Our target is a winged helix-turn-helix transcriptional regulator, with this sequence: MLRLLRERPREGLLEIARRLGVARGTLQARLDRLAESGVVTGFGPDVDVAALGHGVEAFTTFEVDQPARAAIVARLRAVPQILEARIVTGPGDIWCRIAGTSNQHVQQVIDHVLEVPGVRRSTTVIALSAVIPYRVQPLVDEVAGGSRNPDTRRGRGVTESRSGE

The starting design was this 79-residue minibinder: SVERYPGPTEEEFIEILAQELDKDFFEKYLEVFKQMYRAMAEIAKERGLELVLVVDNGSLYLKLFKNGEEVRKLVIFKN

The predicted pose of the binder on its target:
């Protein structure tokens, strides 16, 4: 089911149900259960950030004063170039995935975050090339393969992804 | 062994990288390293910060200091 939805994103539920050999209402009920349980979090197009002119990617950890953490996270949420942020263990406190139009733009984003009260210092690594993009389908397939007959799988044996160009 | 190069020029930065990095890796990413240096040098100039290249057991960093305190570190290569 989830593989077909990913592979055929513009097909209607009736067409997907026909491919799976189930009634449309059965497919709708399965999707509703997956969405309600939080297994399926959304239905949207994938967007290439580099195609948006933001081809420089960085990973930055910020060290912050603990009382200021919540206010800092709120400020980070307003920054479009911060694609992801996590509270982490280790030498820093907040890990961020940042995209910019240039190395200069990335440093400017970091500079603005460092100006927020309670942000003490930053450590940044620059992504040189993307070798495996973020993806979940191989994990979905492994989990489903553990509960499905393997000989019903299609002949696609390799997960294809766009390499970092 | 820790080596510190305060106020490096781009040429000095690139020469040190060429000595410390694998030749093929250095050549493949040379333009990226130049852009990383230029971005850090520009922020240092705009904010009046000291730019220091640090070589620490084969790991390379560009660091910015304010009043002797490290406020920013860009990892060039981690050994």
């Amino acid at each position: 089911m989830l593989r077909l939805l990913r592979e055929r994103p513009r097909e209607g539920l009736l067409e997907i149900a026909r491919r799976l050999g189930v009634a449309r209402g059965t497919l709708q009920a399965r999707l509703d259960r997956l969405a309600e349980s939080g297994v399926v979090t959304g239905f949207g197009p994938d967007v290439d950030v580099a195609a948006l002119g933001h081809g420089v990617e960085a990973f930055t950890t910020f060290e912050v004063d603990q009382p200021a953490r919540a206010a800092i996270v709120a400020r980070l949420r307003a920054v479009p170039q911060i694609l992801e942020a996590r509270i982490v263990t280790g030498p820093g406190d907040i890990w961020c995935r940042i995209a910019g139009t240039s190395n200069q733009h990335v440093q400017q984003v970091i500079d603005h975050v460092l100006e927020v009260p309670g942000v003490r210092r930053s450590t940044t690594v620059i992504a040189l090339s993307a070798v495996i993009p973020y993806r979940v389908q191989p994990l979905v397939d492994e989990v489903a393969g553990g509960s499905r007959n393997p000989d019903t799988r299609r002949g696609r044996g390799v997960t294809e992804s766009r390499s970092g160009e | 062994s820790v080596e510190r190069y305060p106020g490096p020029t781009e040429e000095e930065f690139i020469e040190i990288l060429a000595q410390e990095l694998d030749k093929d890796f250095f050549e493949k990413y040379l333009e990226v390293f130049k852009q990383m240096y230029r971005a850090m040098a520009e922020i240092a100039k705009e904010r009046g910060l000291e730019l220091v290249l640090v070589v620490d057991n084969g790991s390379l960093y560009l660091k910015l200091f304010k009043n002797g305190e490290e406020v920013r570190k860009l990892v060039i290569f981690k050994n």

Every structure and binding outcome I describe was predicted by computer, and none was measured in an experiment.

The first mutant was V75A, in the binder's fourth strand, where valine made a backbone hydrogen bond with the target's T124 and rested against V125. Carrying V75A, the binder was predicted to attach less firmly. Alanine kept the backbone bond but no longer reached V125, which suggests that the side chain's packing mattered. The starting design remained the current lead.

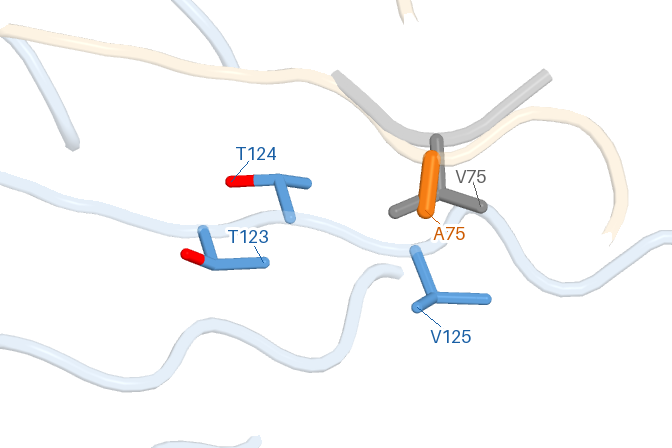
Here is V75A beside the target's T123, T124 and V125, with the old side chain gray, the new one orange and the target's residues blue. These views use one predicted model apiece and draw its polar contacts as dashes; the text counts only contacts that most of the models share.

Next came A39E, in the binder's second helix, where alanine sat against the target's N103 and Q104. For the modelled complex, this was an affinity-reducing change, and it was dropped. Glutamate kept both contacts and also reached Q107, so touching more of the target was no guarantee of improvement. A longer, charged side chain may have been awkward to accommodate there.

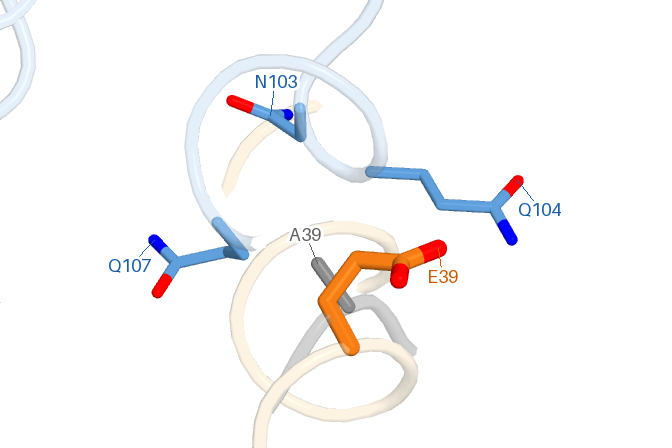
A39E is shown with the target's N103, Q104 and Q107.

A39I replaced that same alanine, this time together with E69R in the fourth strand, where glutamate formed a salt bridge with the target's R121. With both substitutions, predicted binding was impaired relative to the current lead. Isoleucine added a contact with the target's Q107, while the new arginine found no stable partner. Crowding at 39 or the lost charge pair could have been responsible, and neither substitution was kept.

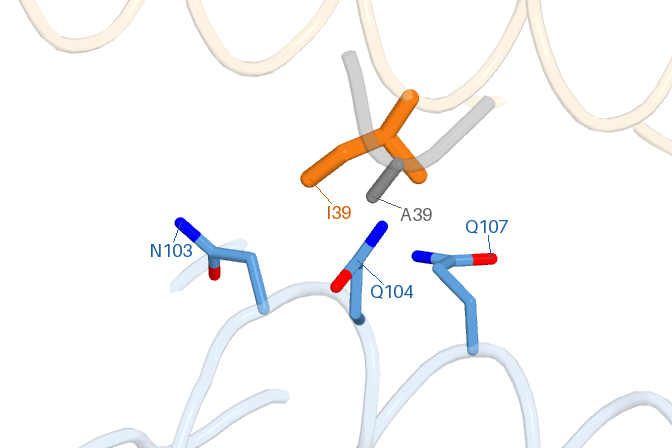
This view shows A39I among the target's N103, Q104 and Q107.

E42K reversed the charge of a second-helix residue that only grazed the target's Q104. My read of the prediction was no real difference in affinity, so the current lead stood. Lysine settled more fully against Q104, but that neighbor is uncharged and perhaps had little preference between the two charges.

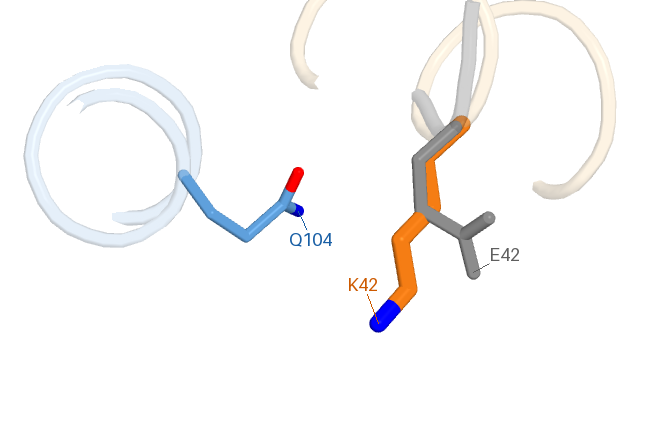
E42K appears next to the target's Q104.

Back in the fourth strand, E70D shortened a residue that had a backbone hydrogen bond with the target's R121. This mutant was expected to attach about as firmly as the current lead, and was set aside. The bond survived, as one involving the backbone often can when a side chain changes. Elsewhere, the binder's V32 lost touch with the target's L128 at no evident cost.

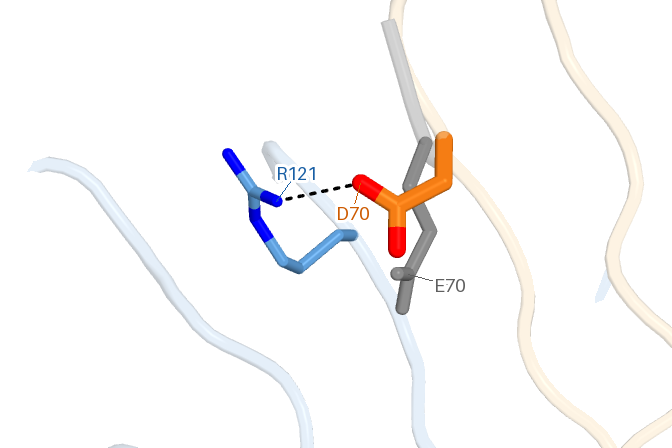
Here we see E70D with the target's R121.

The next mutant combined E69D and K73Y in that strand. The binder's E69 had paired with the target's R121, while K73 made backbone bonds to the target's S122 and T124 and lay against T123. The pair was predicted to be a strongly affinity-reducing change, and was discarded. The binder could no longer be placed on the target with confidence, so I cannot describe new contacts or say whether the shorter acid or the bulky ring was to blame.

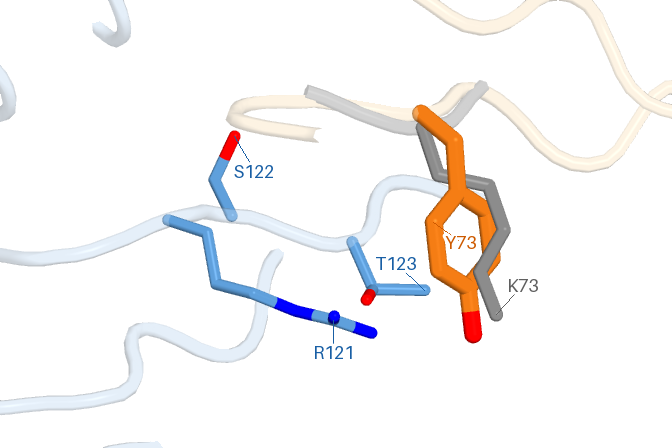
K73Y is drawn with the target's R121, S122 and T123.

E42M returned to the helix glutamate that just brushed the target's Q104. Carrying methionine, the binder was essentially unchanged in computed binding, and the current lead stayed. Like lysine before it, methionine made fuller contact with Q104, suggesting that extra packing at this spot was worth little.

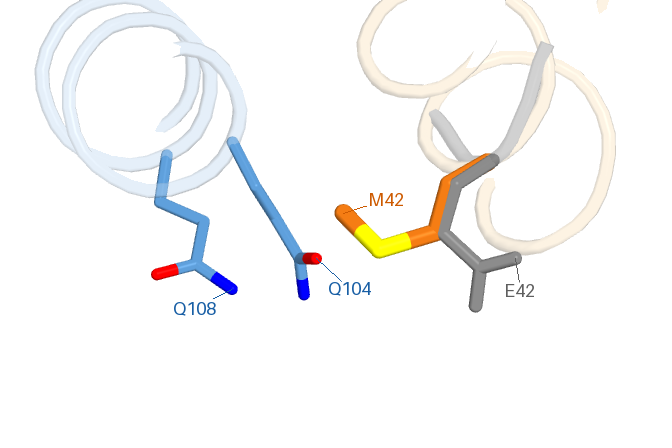
This close-up shows E42M with the target's Q104 and Q108.

In the same helix, Q35H replaced a glutamine that leaned on the target's N103. I read this prediction as probably no real change in affinity, and the substitution was not adopted. Histidine, also polar, kept the N103 contact and seemed an adequate stand-in, although the binder's R72 slipped away from the target's L114.

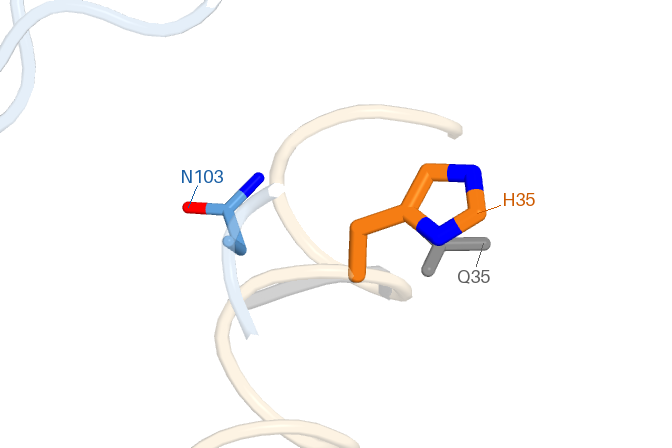
Q35H is pictured beside the target's N103.

Then came M40F with V75L. The helix methionine had scarcely reached the target's Q107, and the strand valine had bonded to the target's T124 backbone and touched V125. So altered, the binder was predicted to hold on with about equal firmness. Phenylalanine lay against Q107 and leucine preserved valine's contacts, but the binder's E70 lost its bond to the target's R121. Small gains and losses may have cancelled, and neither substitution went forward.

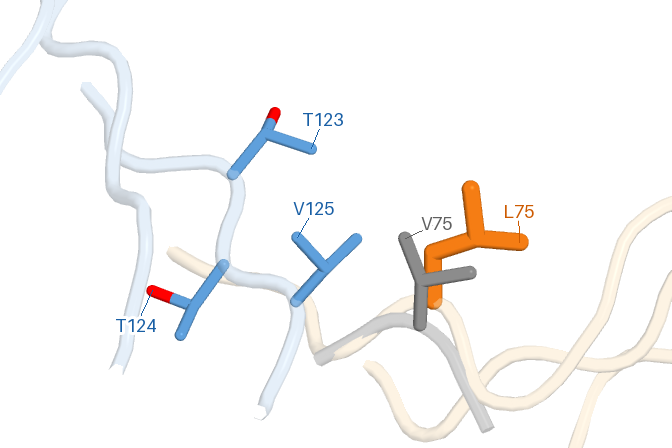
Here is V75L alongside the target's T123, T124 and V125.

R72K changed a well-connected residue in the fourth strand. The arginine hydrogen-bonded to both the side chain and the backbone of the target's Q107, touched I110, D111 and L114, and formed a salt bridge with D111. In the modelled complex, R72K was an affinity-enhancing change, and this mutant became the current lead. Lysine retained the hydrogen bonds, the salt bridge and the L114 contact, but gave up the packing against I110 and D111. Meanwhile, the binder's R47 moved against D111. My inference is that a slimmer positive side chain fitted better, perhaps leaving room for R47.

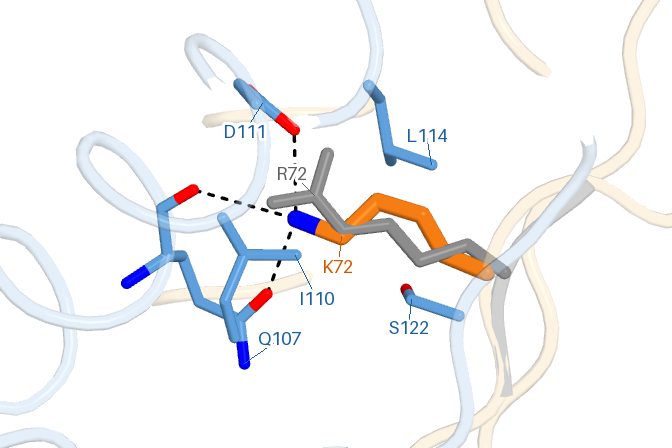
R72K is shown amid the target's Q107, I110, D111 and L114.

On that background, V32D and I43V were tried together in the second helix. V32 had touched the target's L128, and I43 the target's Q107 and D111. Carrying both, the binder was improved in predicted binding, and it took over as the current lead. Aspartate still met L128, while the smaller valine touched only Q107. The binder's M40 also lost contact with Q107, and its K72 lost the bond to that residue's backbone. These contacts did not explain the gain, and neither substitution was tested alone.

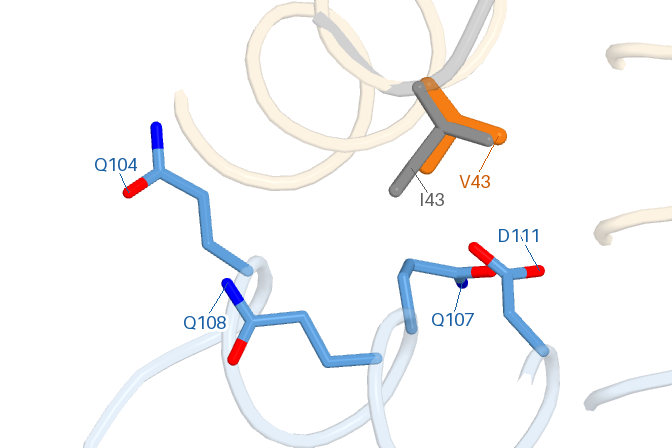
This view shows I43V with the target's Q104, Q107, Q108 and D111.

The next mutant paired R47H with V75H. From the second helix, R47 lay against the target's D111 and formed salt bridges with D111 and E115, while V75 still met the target's T124 and V125. My read here was a predicted loss of affinity, so the current lead was retained. H75 kept valine's contacts and the binder's K72 picked up the target's I110, but H47 only skimmed D111. The vanished salt bridges were a plausible cause, since histidine is shorter and mostly neutral, though H75 may have contributed.

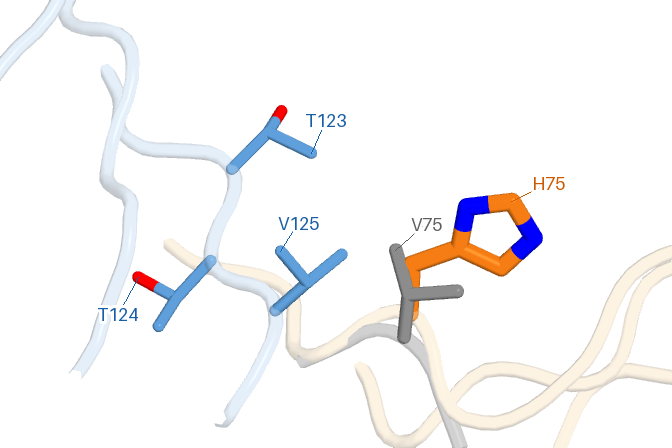
V75H appears with the target's T123, T124 and V125.

F25V removed a second-helix aromatic ring that rested on the target's L128. With valine there, the binder was expected to attach about as firmly as before, and the current lead did not change. Valine made no lasting contact with the target. The ring was apparently dispensable, perhaps because the binder's Y29 and D32 also covered L128.

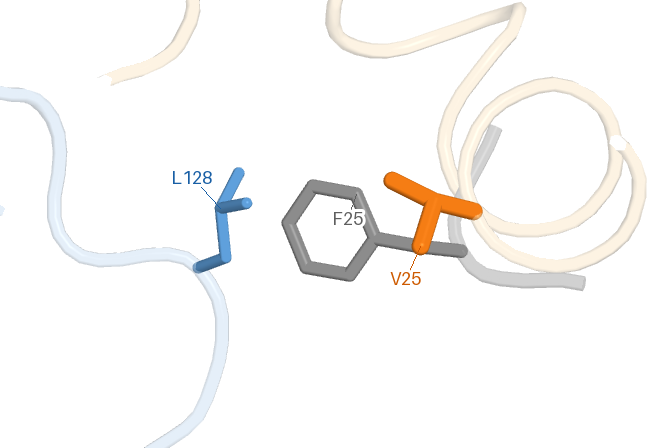
Here we see F25V near the target's L128.

K28L and K73R then replaced two lysines. The first, in the second helix, lightly touched the target's S129, and the second bonded to the backbone of the target's S122 and T124 while lying against T123. The combination was computed to be affinity-neutral and was not kept. Leucine had no consistent partner, and arginine preserved the strand contacts, as might be expected of another long, basic residue. The binder's K72 regained the target's I110 and the Q107 backbone, without any net benefit.

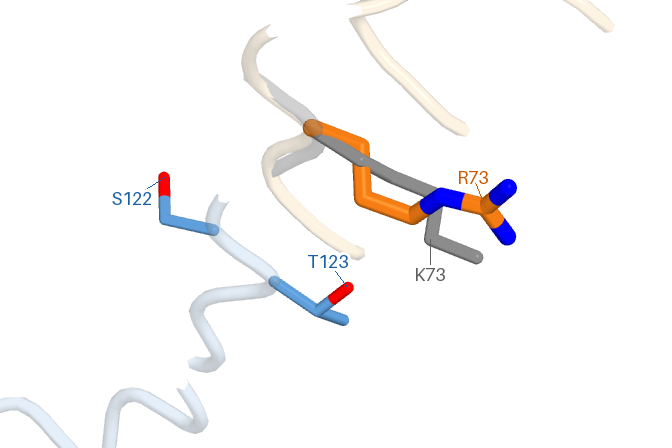
K73R is drawn beside the target's S122 and T123.

F25Y and E70N revisited the ring on the target's L128 and the strand residue bonded to the target's R121. Relative to the current lead, which stayed in place, modelled binding was about unchanged. Tyrosine made only glancing contact with L128, and asparagine kept the backbone hydrogen bond. This fitted the earlier signs that neither original side chain was essential.

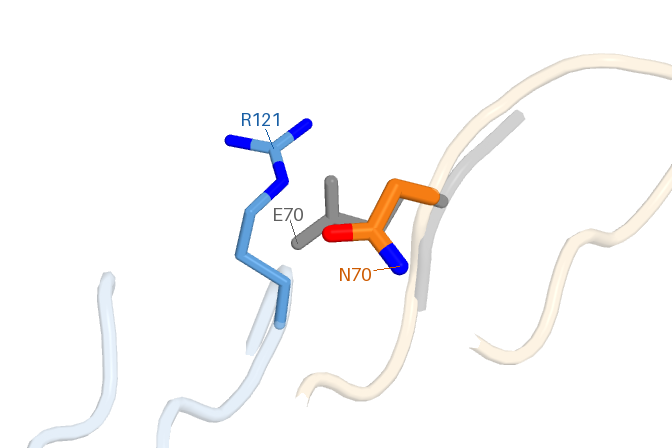
This close-up shows E70N with the target's R121.

R47K was then combined with L74H. R47 had bridged to the target's D111 and E115, and L74, in the fourth strand, had nestled against the target's T124 and I126. The prediction, as I read it, was a large loss of affinity, and both substitutions were rejected. Lysine still touched D111 but kept only the E115 salt bridge. Histidine retained leucine's contacts and added a hydrogen bond to the target's Q107, while the binder's Y29 gained packing against the target's S129. Placing a polar ring beside hydrophobic I126 may have been costly, but I cannot separate that from the lost salt bridge.

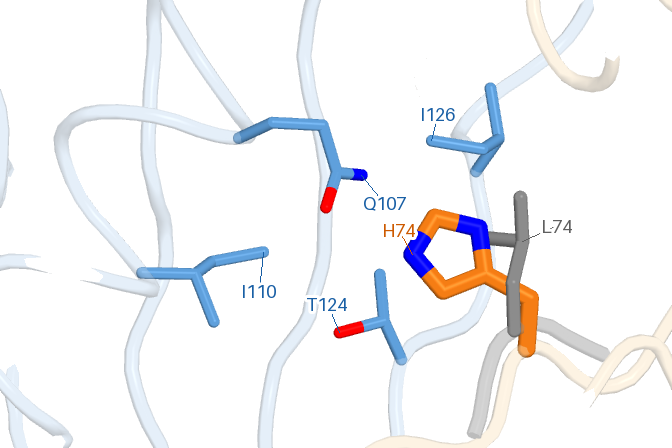
L74H is pictured among the target's Q107, I110, T124 and I126.

Another mutant carried Y29Q and K72Y. In the second helix, Y29 had touched the target's L128 and hydrogen-bonded to S129, while K72 had engaged the target's Q107, D111 and L114. This binder was predicted to attach far less firmly, and went no further. Q29 kept L128 but lost the S129 bond. Y72 bonded to Q107 and pressed against Q107, I110 and L114, but could not form the D111 salt bridge. Elsewhere, the binder's A39 gained contact with Q107 and its D32 left L128. The added packing apparently could not make up for the lost interactions, though either substitution might have dominated.

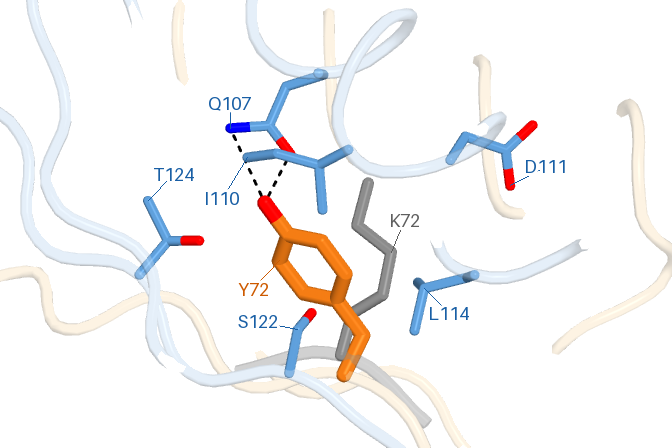
Here is K72Y with the target's Q107, I110, D111 and L114.

E42Q was tried with K73R. In the current lead, E42 touched and hydrogen-bonded to the target's Q104, and K73 ran along the target's S122, T123 and T124. For the predicted complex, this was an affinity-neutral change, and it was not adopted. Glutamine hardly reached Q104, arginine kept the strand contacts, and the binder's K72 again recovered the target's I110 and the Q107 backbone. Either the Q104 bond mattered little or those gains offset its loss.

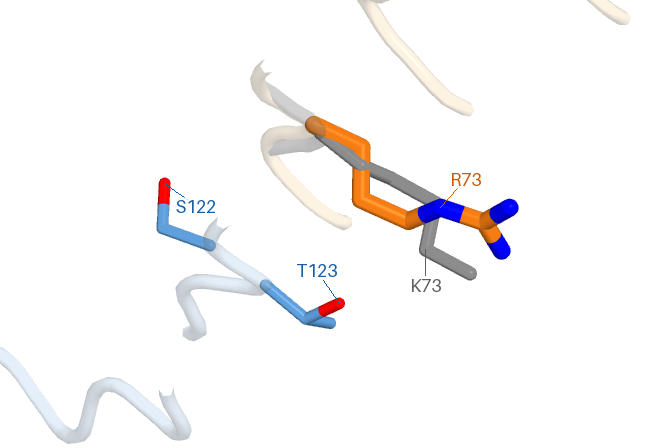
K73R is shown against the target's S122 and T123.

The best design overall carried R72K, V32D and I43V. It was predicted to bind far better than the starting design, and its interface was modelled with confidence.

Its sequence was: SVERYPGPTEEEFIEILAQELDKDFFEKYLEDFKQMYRAMAEVAKERGLELVLVVDNGSLYLKLFKNGEEVKKLVIFKN

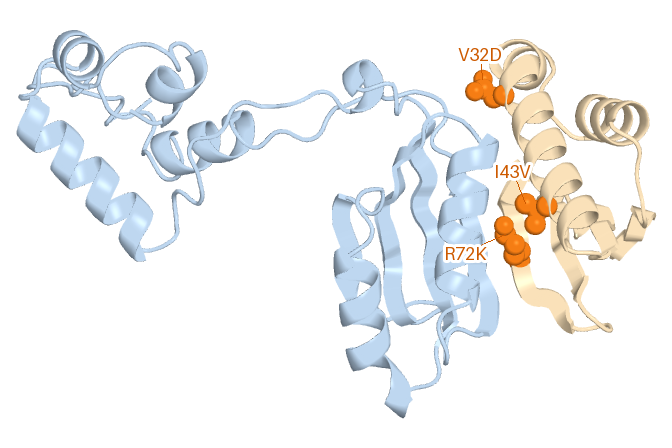
The whole final complex has the target in pale blue and the binder in pale orange, with side chains that differ from the start as orange spheres.

So what did this target want from a binder? The predictions favored a strand, binder residues 70 to 75, running along the target's R121 to I126 and held by backbone hydrogen bonds. On that strand they favored hydrophobic leucine at 74, and a side chain at 75 large enough to reach the target's V125. They also favored complementary charges: lysine at 72 facing the target's D111, arginine at 47 bridging its D111 and E115, and glutamate at 69 opposite its R121. Along the binder's helix, they preferred a small residue at 39, tyrosine at 29 for the target's L128 and S129, and D32 with V43 as a pair. Binder positions 25, 35, 42 and 70 tolerated the alternatives tried.

The predictions argued against shrinking position 75 to alanine or putting glutamate at 39. They also disfavored mutants that broke those salt bridges, removed the tyrosine at 29, or placed isoleucine at 39, tyrosine at 73 or histidine at 74 or 75, though those warnings came from paired substitutions. Overall, they favored preserving the strand's packing and the charge pairs over simply adding contacts.